Interviewer: How does a binder grip a helical surface where large aromatic rings lie among acidic and basic side chains? That is the problem posed by this archaeal HEAT repeat domain-containing protein.

The target sequence is: MTSERQERINEDLRSGERGRVVQALDSLNEMLRAREADDTSIPPLTVLLCDDDARIRREATWSVGKLAQNKAIDHAPLDRLIALLGDEDAEVRENAAWALGEGAGVGIGQEEAIERLNALLGDGSAQVRGMAVWALGRMAERMRLAHRSSIPLLEGLLDDKSLHVRKGAEWTLERIRALDPRT

The starting nanobody is: QVQLVESGGGLVQAGGSLRLSCAASERRFSRLDSGWFRQAPGKEREFVAAIRWFDGGTDYADSVKGRFTISRDNNKNTISLQMNSLKPEDTAVYYCAARDESSDSYGPEDFDHWGQGTQVTVSS

Co-folded model of the target and the binder:
């Protein structure tokens, strides 16, 4: 079950004190890298996803995605993650897209993410565009969750200035088209 | 800046195996293309293997295909190079490398972050 270490981390995540929260996020990262953390941090992380400080939102979003990547998550704050796709901070947008793609790997996702991810295909940051492309492909591949509205947008990315985005678009189009997303 | 630290080098007899590891300081490493280069004394740094972050696709220099395998561990924030059937001509300093943007080429100029290198010596 949840370790005493993680219980103390979760207490500090809830503290409302920036220094304690930052240190707890760092400590949680160590546990995540060791595959020792469970999803009892999701409730306090969900609050931190809305923090006024972009640095805290970056860390909280990353931690949720890491829990999903580690397959240590039964549920995720999907509505909050989807909202963060519109965040003012590019790294937060990138992390939210990544977390949704990792969530798809464990069967966590919802169709409502697709419209917001589609919007990121026009993002000013190549890193954000590439991650949104990847997340759409993961949802199609791992959850068979796709929408045909993504197809013309992804086709436009075949001419993107970033090679990474072009290659990702090819990869994702292959997966979406294989599903016949009309259904 | 991404800091890369190689480990696993050493002395090995021809025909033997060795596994190199590269650990990264920044978590963003798992979202970068990464790979291995090597440099023998008096020679230029040459491409060995690479792995793409988004689909896990790999590429290898012709001289190592079938003998070397690159892999990535997102939890440990590492890449590894399993080197089998080692030959004396594999003797070199091996460098871990990563790049912020993908490219169709694997020249040293295409990579932005470099480790300090680890020596591999294959004796006959």
């Amino acid at each position: 079950m949840t370790s005493e270490r993680q219980e103390r981390i979760n207490e500090d995540l809830r503290s409302g004190e920036r220094g304690r929260v930052v240190q707890a996020l760092d400590s949680l990262n160590e546990m995540l890298r060791a595959r020792e953390a469970d999803d009892t941090s999701i409730p306090p992380l969900t609050v931190l996803l809305c923090d006024d400080d972009a640095r805290i939102r970056r860390e909280a979003t990353w931690s949720v995605g890491k829990l999903a990547q580690n397959k240590a998550i039964d549920h995720a704050p999907l509505d909050r993650l989807i909202a963060l796709l519109g965040d003012e901070d590019a790294e937060v947008r990138e992390n939210a897209a990544w977390a949704l793609g990792e969530g798809a790997g464990v069967g966590i996702g919802q169709e409502e993410a697709i419209e917001r991810l589609n919007a990121l295909l026009g993002d000013g940051s190549a890193q954000v565009r590439g991650m949104a492309v990847w997340a759409l492909g993961r949802m199609a591949e791992r959850m068979r969750l796709a929408h045909r509205s993504s197809i013309p947008l992804l086709e436009g990315l075949l001419d993107d200035k970033s090679l990474h985005v072009r290659k990702g678009a090819e990869w994702t189009l292959e997966r979406i088209r294989a599903l016949d997303p009309r259904t | 800046q991404v800091q890369l630290v190689e480990s696993g080098g050493g002395l090995v007899q021809a025909g033997g195996s060795l596994r190199l590891s590269c650990a990264a300081s920044e978590r963003r490493f798992s979202r970068l293309d990464s790979g291995w280069f090597r440099q023998a004394p008096g020679k230029e740094r040459e491409f060995v293997a690479a792995i793409r972050w988004f689909d896990g696709g790999t590429d290898y220099a012709d001289s190592v295909k079938g003998r070397f395998t690159i892999s990535r561990d997102n939890n440990k924030n590492t890449i590894s190079l399993q080197m089998n059937s080692l030959k004396p001509e594999d003797t070199a300093v091996y460098y871990c490398a990563a790049r912020d943007e993908s490219s169709d080429s694997y020249g040293p100029e295409d990579f932005d972050h470099w480790g300090q290198g680890t020596q591999v010596t294959v004796s006959s």

Designer: It has to cover the rings while accommodating the charges beside them. All structures here are modelled, so every binding effect is a prediction rather than a measurement. Numbering runs sequentially along each chain, with no antibody scheme.

Initially, the binder's CDR1 loop places Arg27 and Arg31 against target glutamates, while Trp53, Phe54 and Asp55 in CDR2 meet the target's Trp134 and Trp171 region. Framework residues Asn74 and Asn75 add hydrogen bonds. Each trial modifies the baseline, the best design so far.

Interviewer: With Arg31→Ala/Phe54→Leu/Asp55→Glu, does the binder become less sticky?

Designer: Yes, less sticky in the prediction, and the model finds no reliable pose. In the baseline, Arg31 forms a salt bridge with the target's Glu94, hydrogen-bonds to Asn95 and lies against Trp98 and Met131. Phe54 and Asp55 both touch the target's Trp171. Alanine cannot reach as arginine does, but with three swaps together, none can take the blame alone.

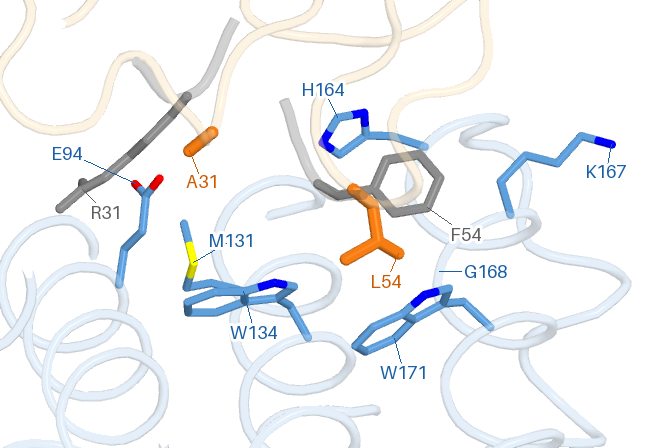
Phe54→Leu and Arg31→Ala near the target's Glu94, Trp134 and Trp171, with old side chains gray, new ones orange and target residues blue. The close-ups each come from a single predicted structure, whose polar contacts are dashed; the text goes by what most predictions agree on, which may be fewer bonds.

Interviewer: Does Phe54→Ala alone raise, lower or preserve binding?

Designer: It lowers predicted binding, leaving the pose uncertain. Besides resting on the target's Trp171, Phe54 hydrogen-bonds through its backbone to Trp134. Alanine keeps that backbone, so the missing ring is the likelier cause.

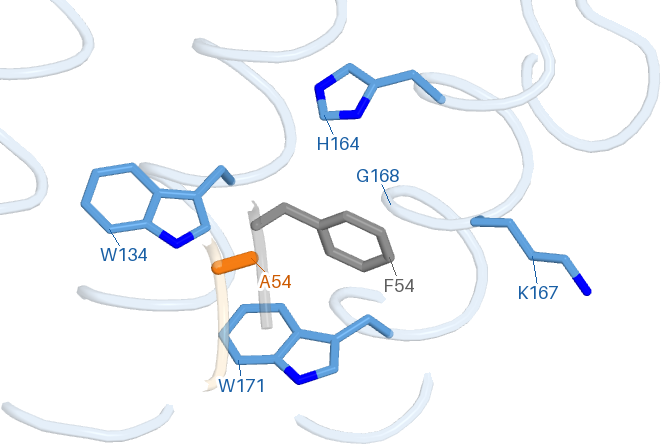
Phe54→Ala beside the target's Trp134 and Trp171.

Interviewer: Is the Phe54→Ser variant a stronger binder?

Designer: No, it's predicted to be weaker, again without a dependable pose. A small polar hydroxyl is presumably a poor substitute for a broad nonpolar face against the target's tryptophans.

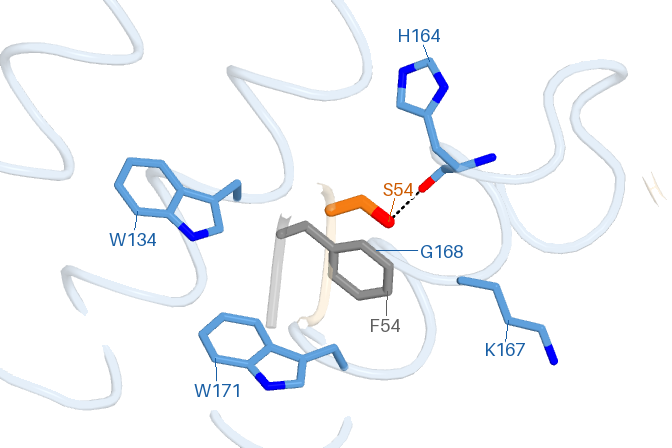
Phe54→Ser with the target's Trp134, His164 and Trp171.

Interviewer: Can I order Asp110→Glu without worrying about losing binding?

Designer: Yes, predicted binding holds about steady. Neither acid makes a lasting target contact from this CDR3 position. Elsewhere, the binder's Asp100 and Asp104 gain polar contacts with the target's Gln127 and Arg166, while Phe54 and Asn74 lose some packing. The baseline stays as it is.

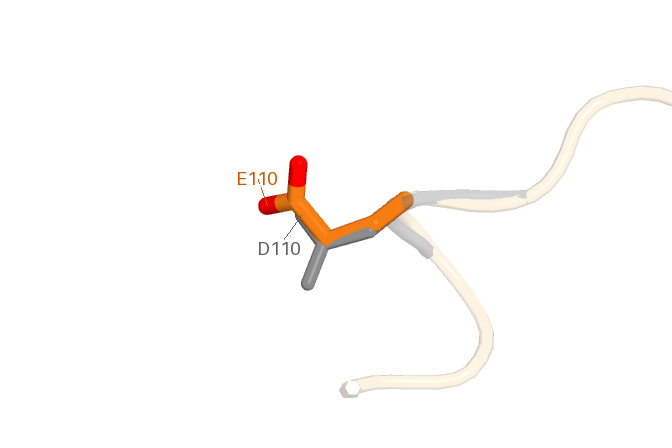
Asp110→Glu, with the old binder laid onto the new pose and no target residue close enough to draw.

Interviewer: How does binding shift, if at all, with Arg31→Phe?

Designer: It shifts upward in the model, making this the baseline. The salt bridge to the target's Glu94 and hydrogen bond to Asn95 disappear, but the ring packs against Trp62, Glu94, Trp98 and Met131. That suggests nonpolar coverage can compensate for charge pairing here. The binder's Glu101 also gains a hydrogen bond to the target's Ser162.

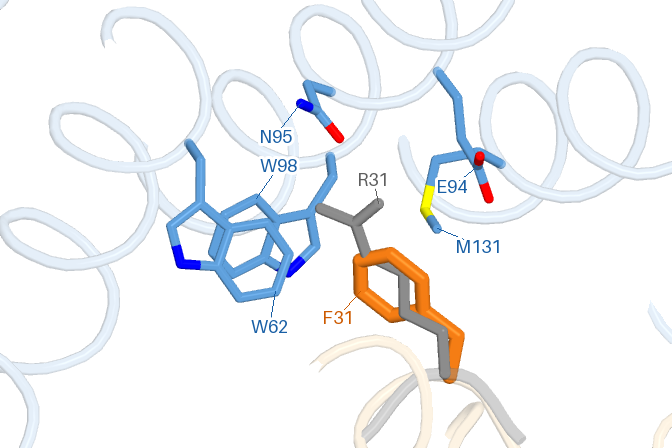
Arg31→Phe among the target's Trp62, Glu94, Trp98 and Met131.

Interviewer: Suppose someone swaps in Phe31→Thr/Ser102→Arg/Asp104→Asn. Is that an upgrade?

Designer: No, a large predicted downgrade, with no trustworthy pose. Threonine offers much less surface than Phe31. In CDR3, arginine adds bulk and charge where Ser102 grazes the target's Leu163 and His164, and asparagine removes the charge that pairs Asp104 with the target's Lys167. Any of these could contribute.

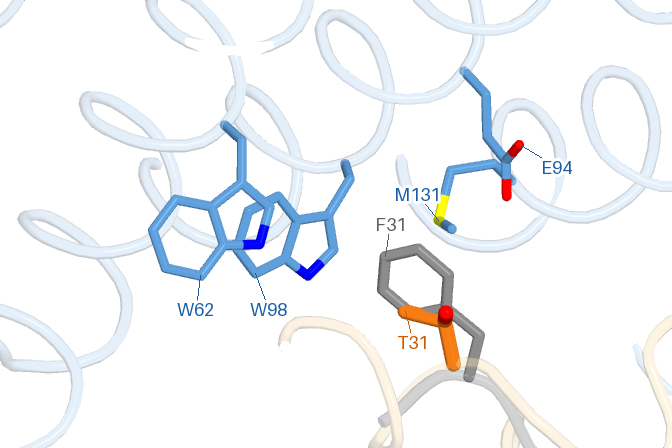
Phe31→Thr facing the target's Trp62, Glu94, Trp98 and Met131.

Interviewer: Does Arg27→Ile make the binder less sticky?

Designer: Yes, far less sticky by prediction, and no clear pose emerges. Arg27 bridges the target's Glu59 and Glu91 while lying against Trp62. Isoleucine is short, branched and uncharged, so it probably leaves those acids without a partner.

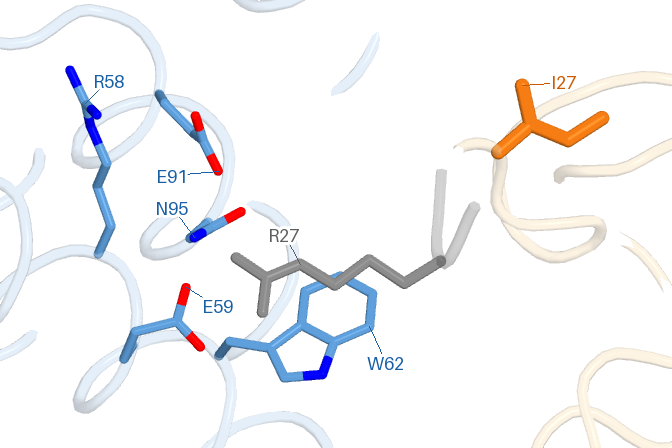
Arg27→Ile laid onto the earlier pose, near the target's Glu59, Trp62 and Glu91.

Interviewer: Does Arg27→Leu/Phe54→Tyr/Ser103→Gly raise, lower or preserve binding?

Designer: It lowers computed binding sharply, and the placement becomes unreliable. Leucine cannot make Arg27's salt bridges either. Tyrosine adds a hydroxyl where Phe54 now fits against the target's Trp134, Gly168 and Trp171, while Ser103 has only a glancing contact with the target's Leu163 to lose. The arginine's loss could suffice, so tyrosine's own effect remains unknown.

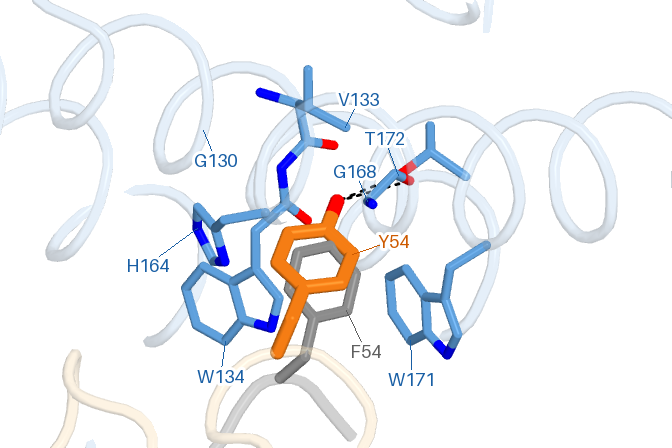
Phe54→Tyr beside the target's Trp134, Gly168 and Trp171.

Interviewer: Is Phe31→Arg/Asp100→Ala a stronger binder?

Designer: Yes, it's predicted to be stronger, and it becomes the baseline. Arg31 regains its polar bonds to the target's Glu94 and Asn95 while packing against the same residues as phenylalanine. In CDR3, Ala100 rests on the target's His164, where aspartate has no steady contact.

The pose also moves. The binder's Ser30 gains a backbone hydrogen bond to the target's Gln69, Trp53 trades the target's Met131 for Trp98, and Phe54 trades Gly168 for Arg138. Since this design differs from the start only by Asp100→Ala, that swap accounts for the gain over the start.

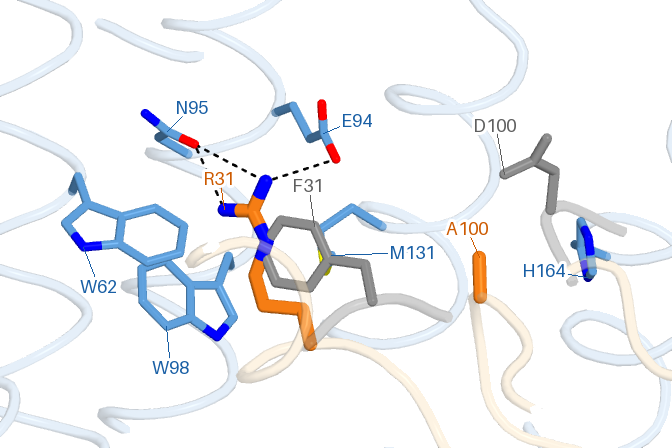
Phe31→Arg and Asp100→Ala with the target's Glu94, Asn95, Trp98 and His164.

Interviewer: Can I order Ala100→Ser without risking binding?

Designer: No, binding is expected to drop. Serine only brushes the target's His164, against which alanine sits snugly. Together with the aspartate result, this suggests a small nonpolar group suits the spot better than a polar one that must shed water.

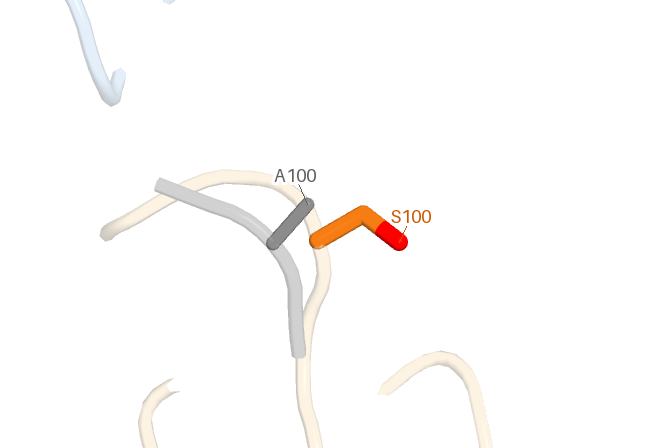
Ala100→Ser, with the old binder laid onto the new pose and no target residue near enough to draw.

Interviewer: Which way, if any, does binding shift with Glu101→Leu?

Designer: Upward, as computed, so leucine joins the baseline. Both side chains pack against the target's Gly130 and His164, so the contact partners don't explain the gain. Plausibly, leucine fills the space without the cost of partly burying a charge. Elsewhere, the binder's Asn75 recovers a hydrogen bond to the target's Lys66, although its Arg52 approaches the like-charged Arg175 of the target.

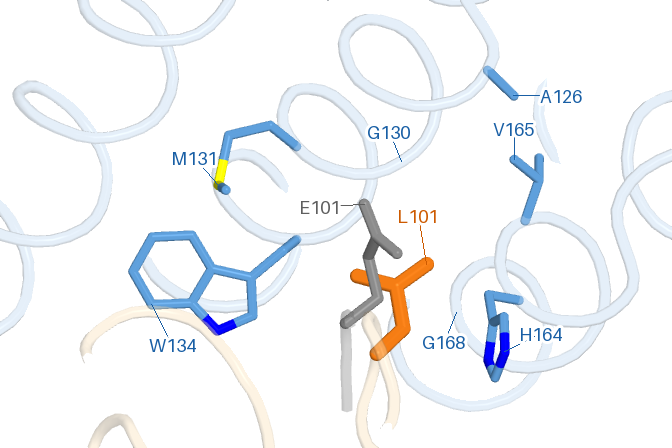
Glu101→Leu near the target's Gly130, Trp134 and His164.

Interviewer: Would Ser103→Ala/Asp110→Asn be an upgrade?

Designer: No, a steep downgrade in the model. Ser103 rests against the target's Lys167, whereas alanine only skims Leu163. Asp110 lightly touches the target's His164 and Lys167, but asparagine has no stable contact. The binder's Asp112 also loses a hydrogen bond to His164. CDR3 may be seated less well, though such modest changes don't fully explain so large a fall.

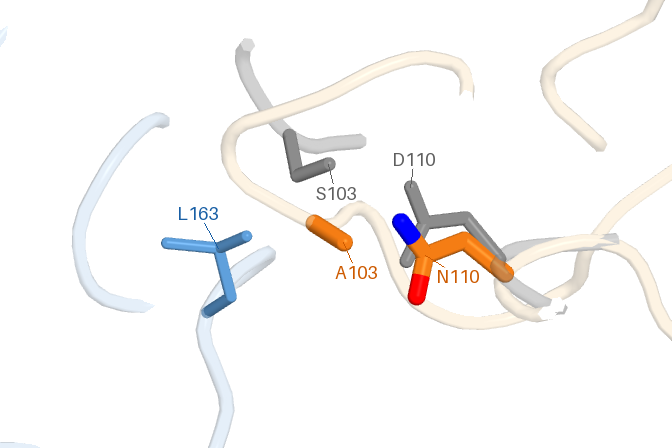
Ser103→Ala and Asp110→Asn near the target's Leu163, with the old binder laid onto the new pose.

Interviewer: With Arg27→Ser/Leu101→Gly/Asp110→Gly, is the binder less sticky?

Designer: Yes, the prediction is much less sticky, with no convincing pose. Serine cannot replace Arg27's bridges to the target's Glu59 and Glu91. The glycines remove the side chains touching the target's Gly130, His164 and Lys167, and may loosen CDR3. Their separate costs are unknown.

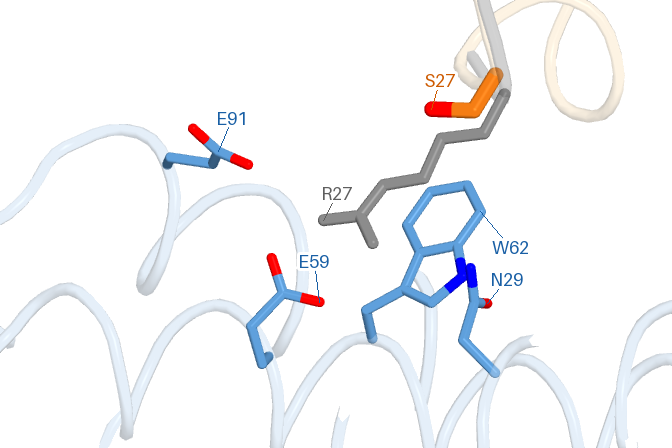
Arg27→Ser laid onto the earlier pose, beside the target's Glu59, Trp62 and Glu91.

Interviewer: Does Ser102→Thr raise, lower or preserve binding?

Designer: It roughly preserves predicted binding, so the baseline keeps serine. Threonine, with its extra methyl, packs against the target's Trp171, which serine only grazes. Meanwhile, the binder's Asn75 loses contact with the target's Arg35 and Lys66, perhaps offsetting any benefit.

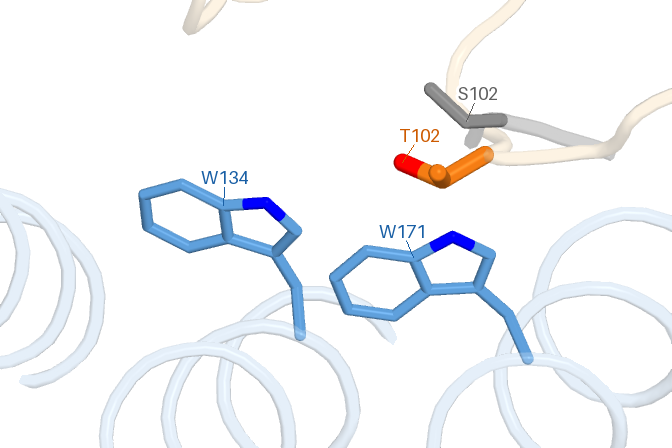
Ser102→Thr next to the target's Trp134 and Trp171.

Interviewer: Is Ser30→Val/Leu101→Tyr/Ser102→Thr stronger?

Designer: Yes, stronger in the model, and all three swaps enter the baseline. In CDR1, Val30 keeps the backbone hydrogen bond to the target's Gln69 and adds packing against Gln69 and Trp62. Tyr101 keeps the target's His164 and exchanges Gly130 for Lys167, whose long side chain suits an aromatic neighbor. Thr102 again meets the target's Trp171. Because threonine alone changes little, valine or tyrosine probably matters more, but their effects aren't separated.

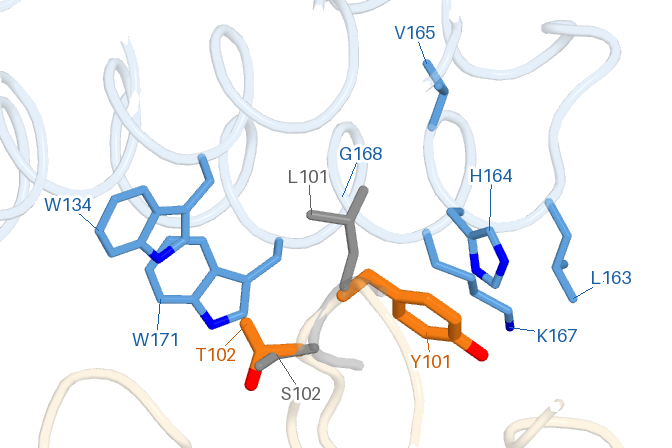
Leu101→Tyr and Ser102→Thr with the target's His164, Lys167 and Trp171.

Interviewer: Can I order Phe54→Ile and count on keeping binding?

Designer: No, predicted binding falls heavily. Phe54 spans the target's Trp134, Arg138 and Trp171, while isoleucine reaches only Trp134. Being hydrophobic seems insufficient without the ring's flat shape and reach. Phenylalanine stays.

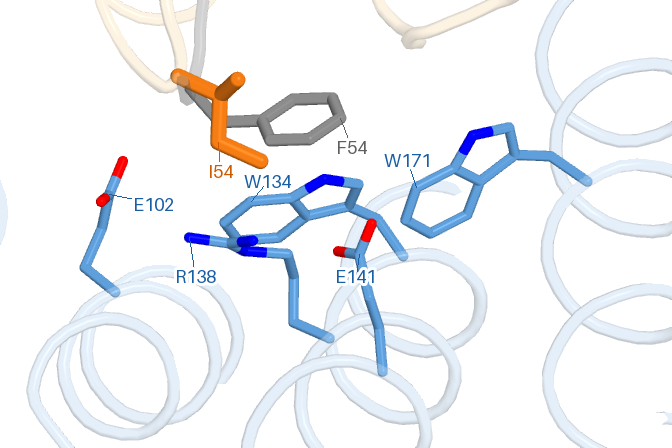
Phe54→Ile among the target's Trp134, Arg138 and Trp171.

Interviewer: Which design comes out best overall?

Designer: The one carrying Ser30→Val/Asp100→Ala/Glu101→Tyr/Ser102→Thr relative to the start. Its predicted binding is far better, and its interface is modelled with confidence.

Its sequence is: QVQLVESGGGLVQAGGSLRLSCAASERRFVRLDSGWFRQAPGKEREFVAAIRWFDGGTDYADSVKGRFTISRDNNKNTISLQMNSLKPEDTAVYYCAARAYTSDSYGPEDFDHWGQGTQVTVSS

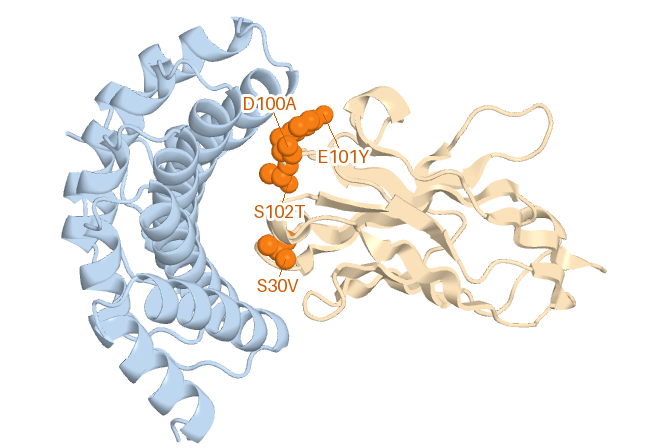
The final complex, with the target pale blue, the binder pale orange and side chains that differ from the start as orange spheres.

Interviewer: So what does this target want from a binder?

Designer: The predictions favor two anchors on the binder: arginine at 27, pairing with the target's Glu59 and Glu91, and phenylalanine at 54, spanning the target's Trp134, Arg138 and Trp171. Binder position 31 suits a large side chain, either arginine or phenylalanine, over the target's Trp98 and Met131, with the binder's Trp53 packing nearby.

Around the target's His164, the models prefer small, nonpolar alanine at binder position 100 and a bulky, uncharged residue such as leucine or tyrosine at 101. Valine at 30 and threonine at 102 fit against the target's tryptophans, though neither shows a benefit alone.

The predictions argue against removing the charge at binder position 27, losing the ring at 54, placing acids at 100 or 101, or changing Ser103 and Asp110 together to alanine and asparagine. Two like-charge pairings remain, binder Arg52 near target Arg175 and binder Asp104 near target Glu174, and whether relieving them would help is untested.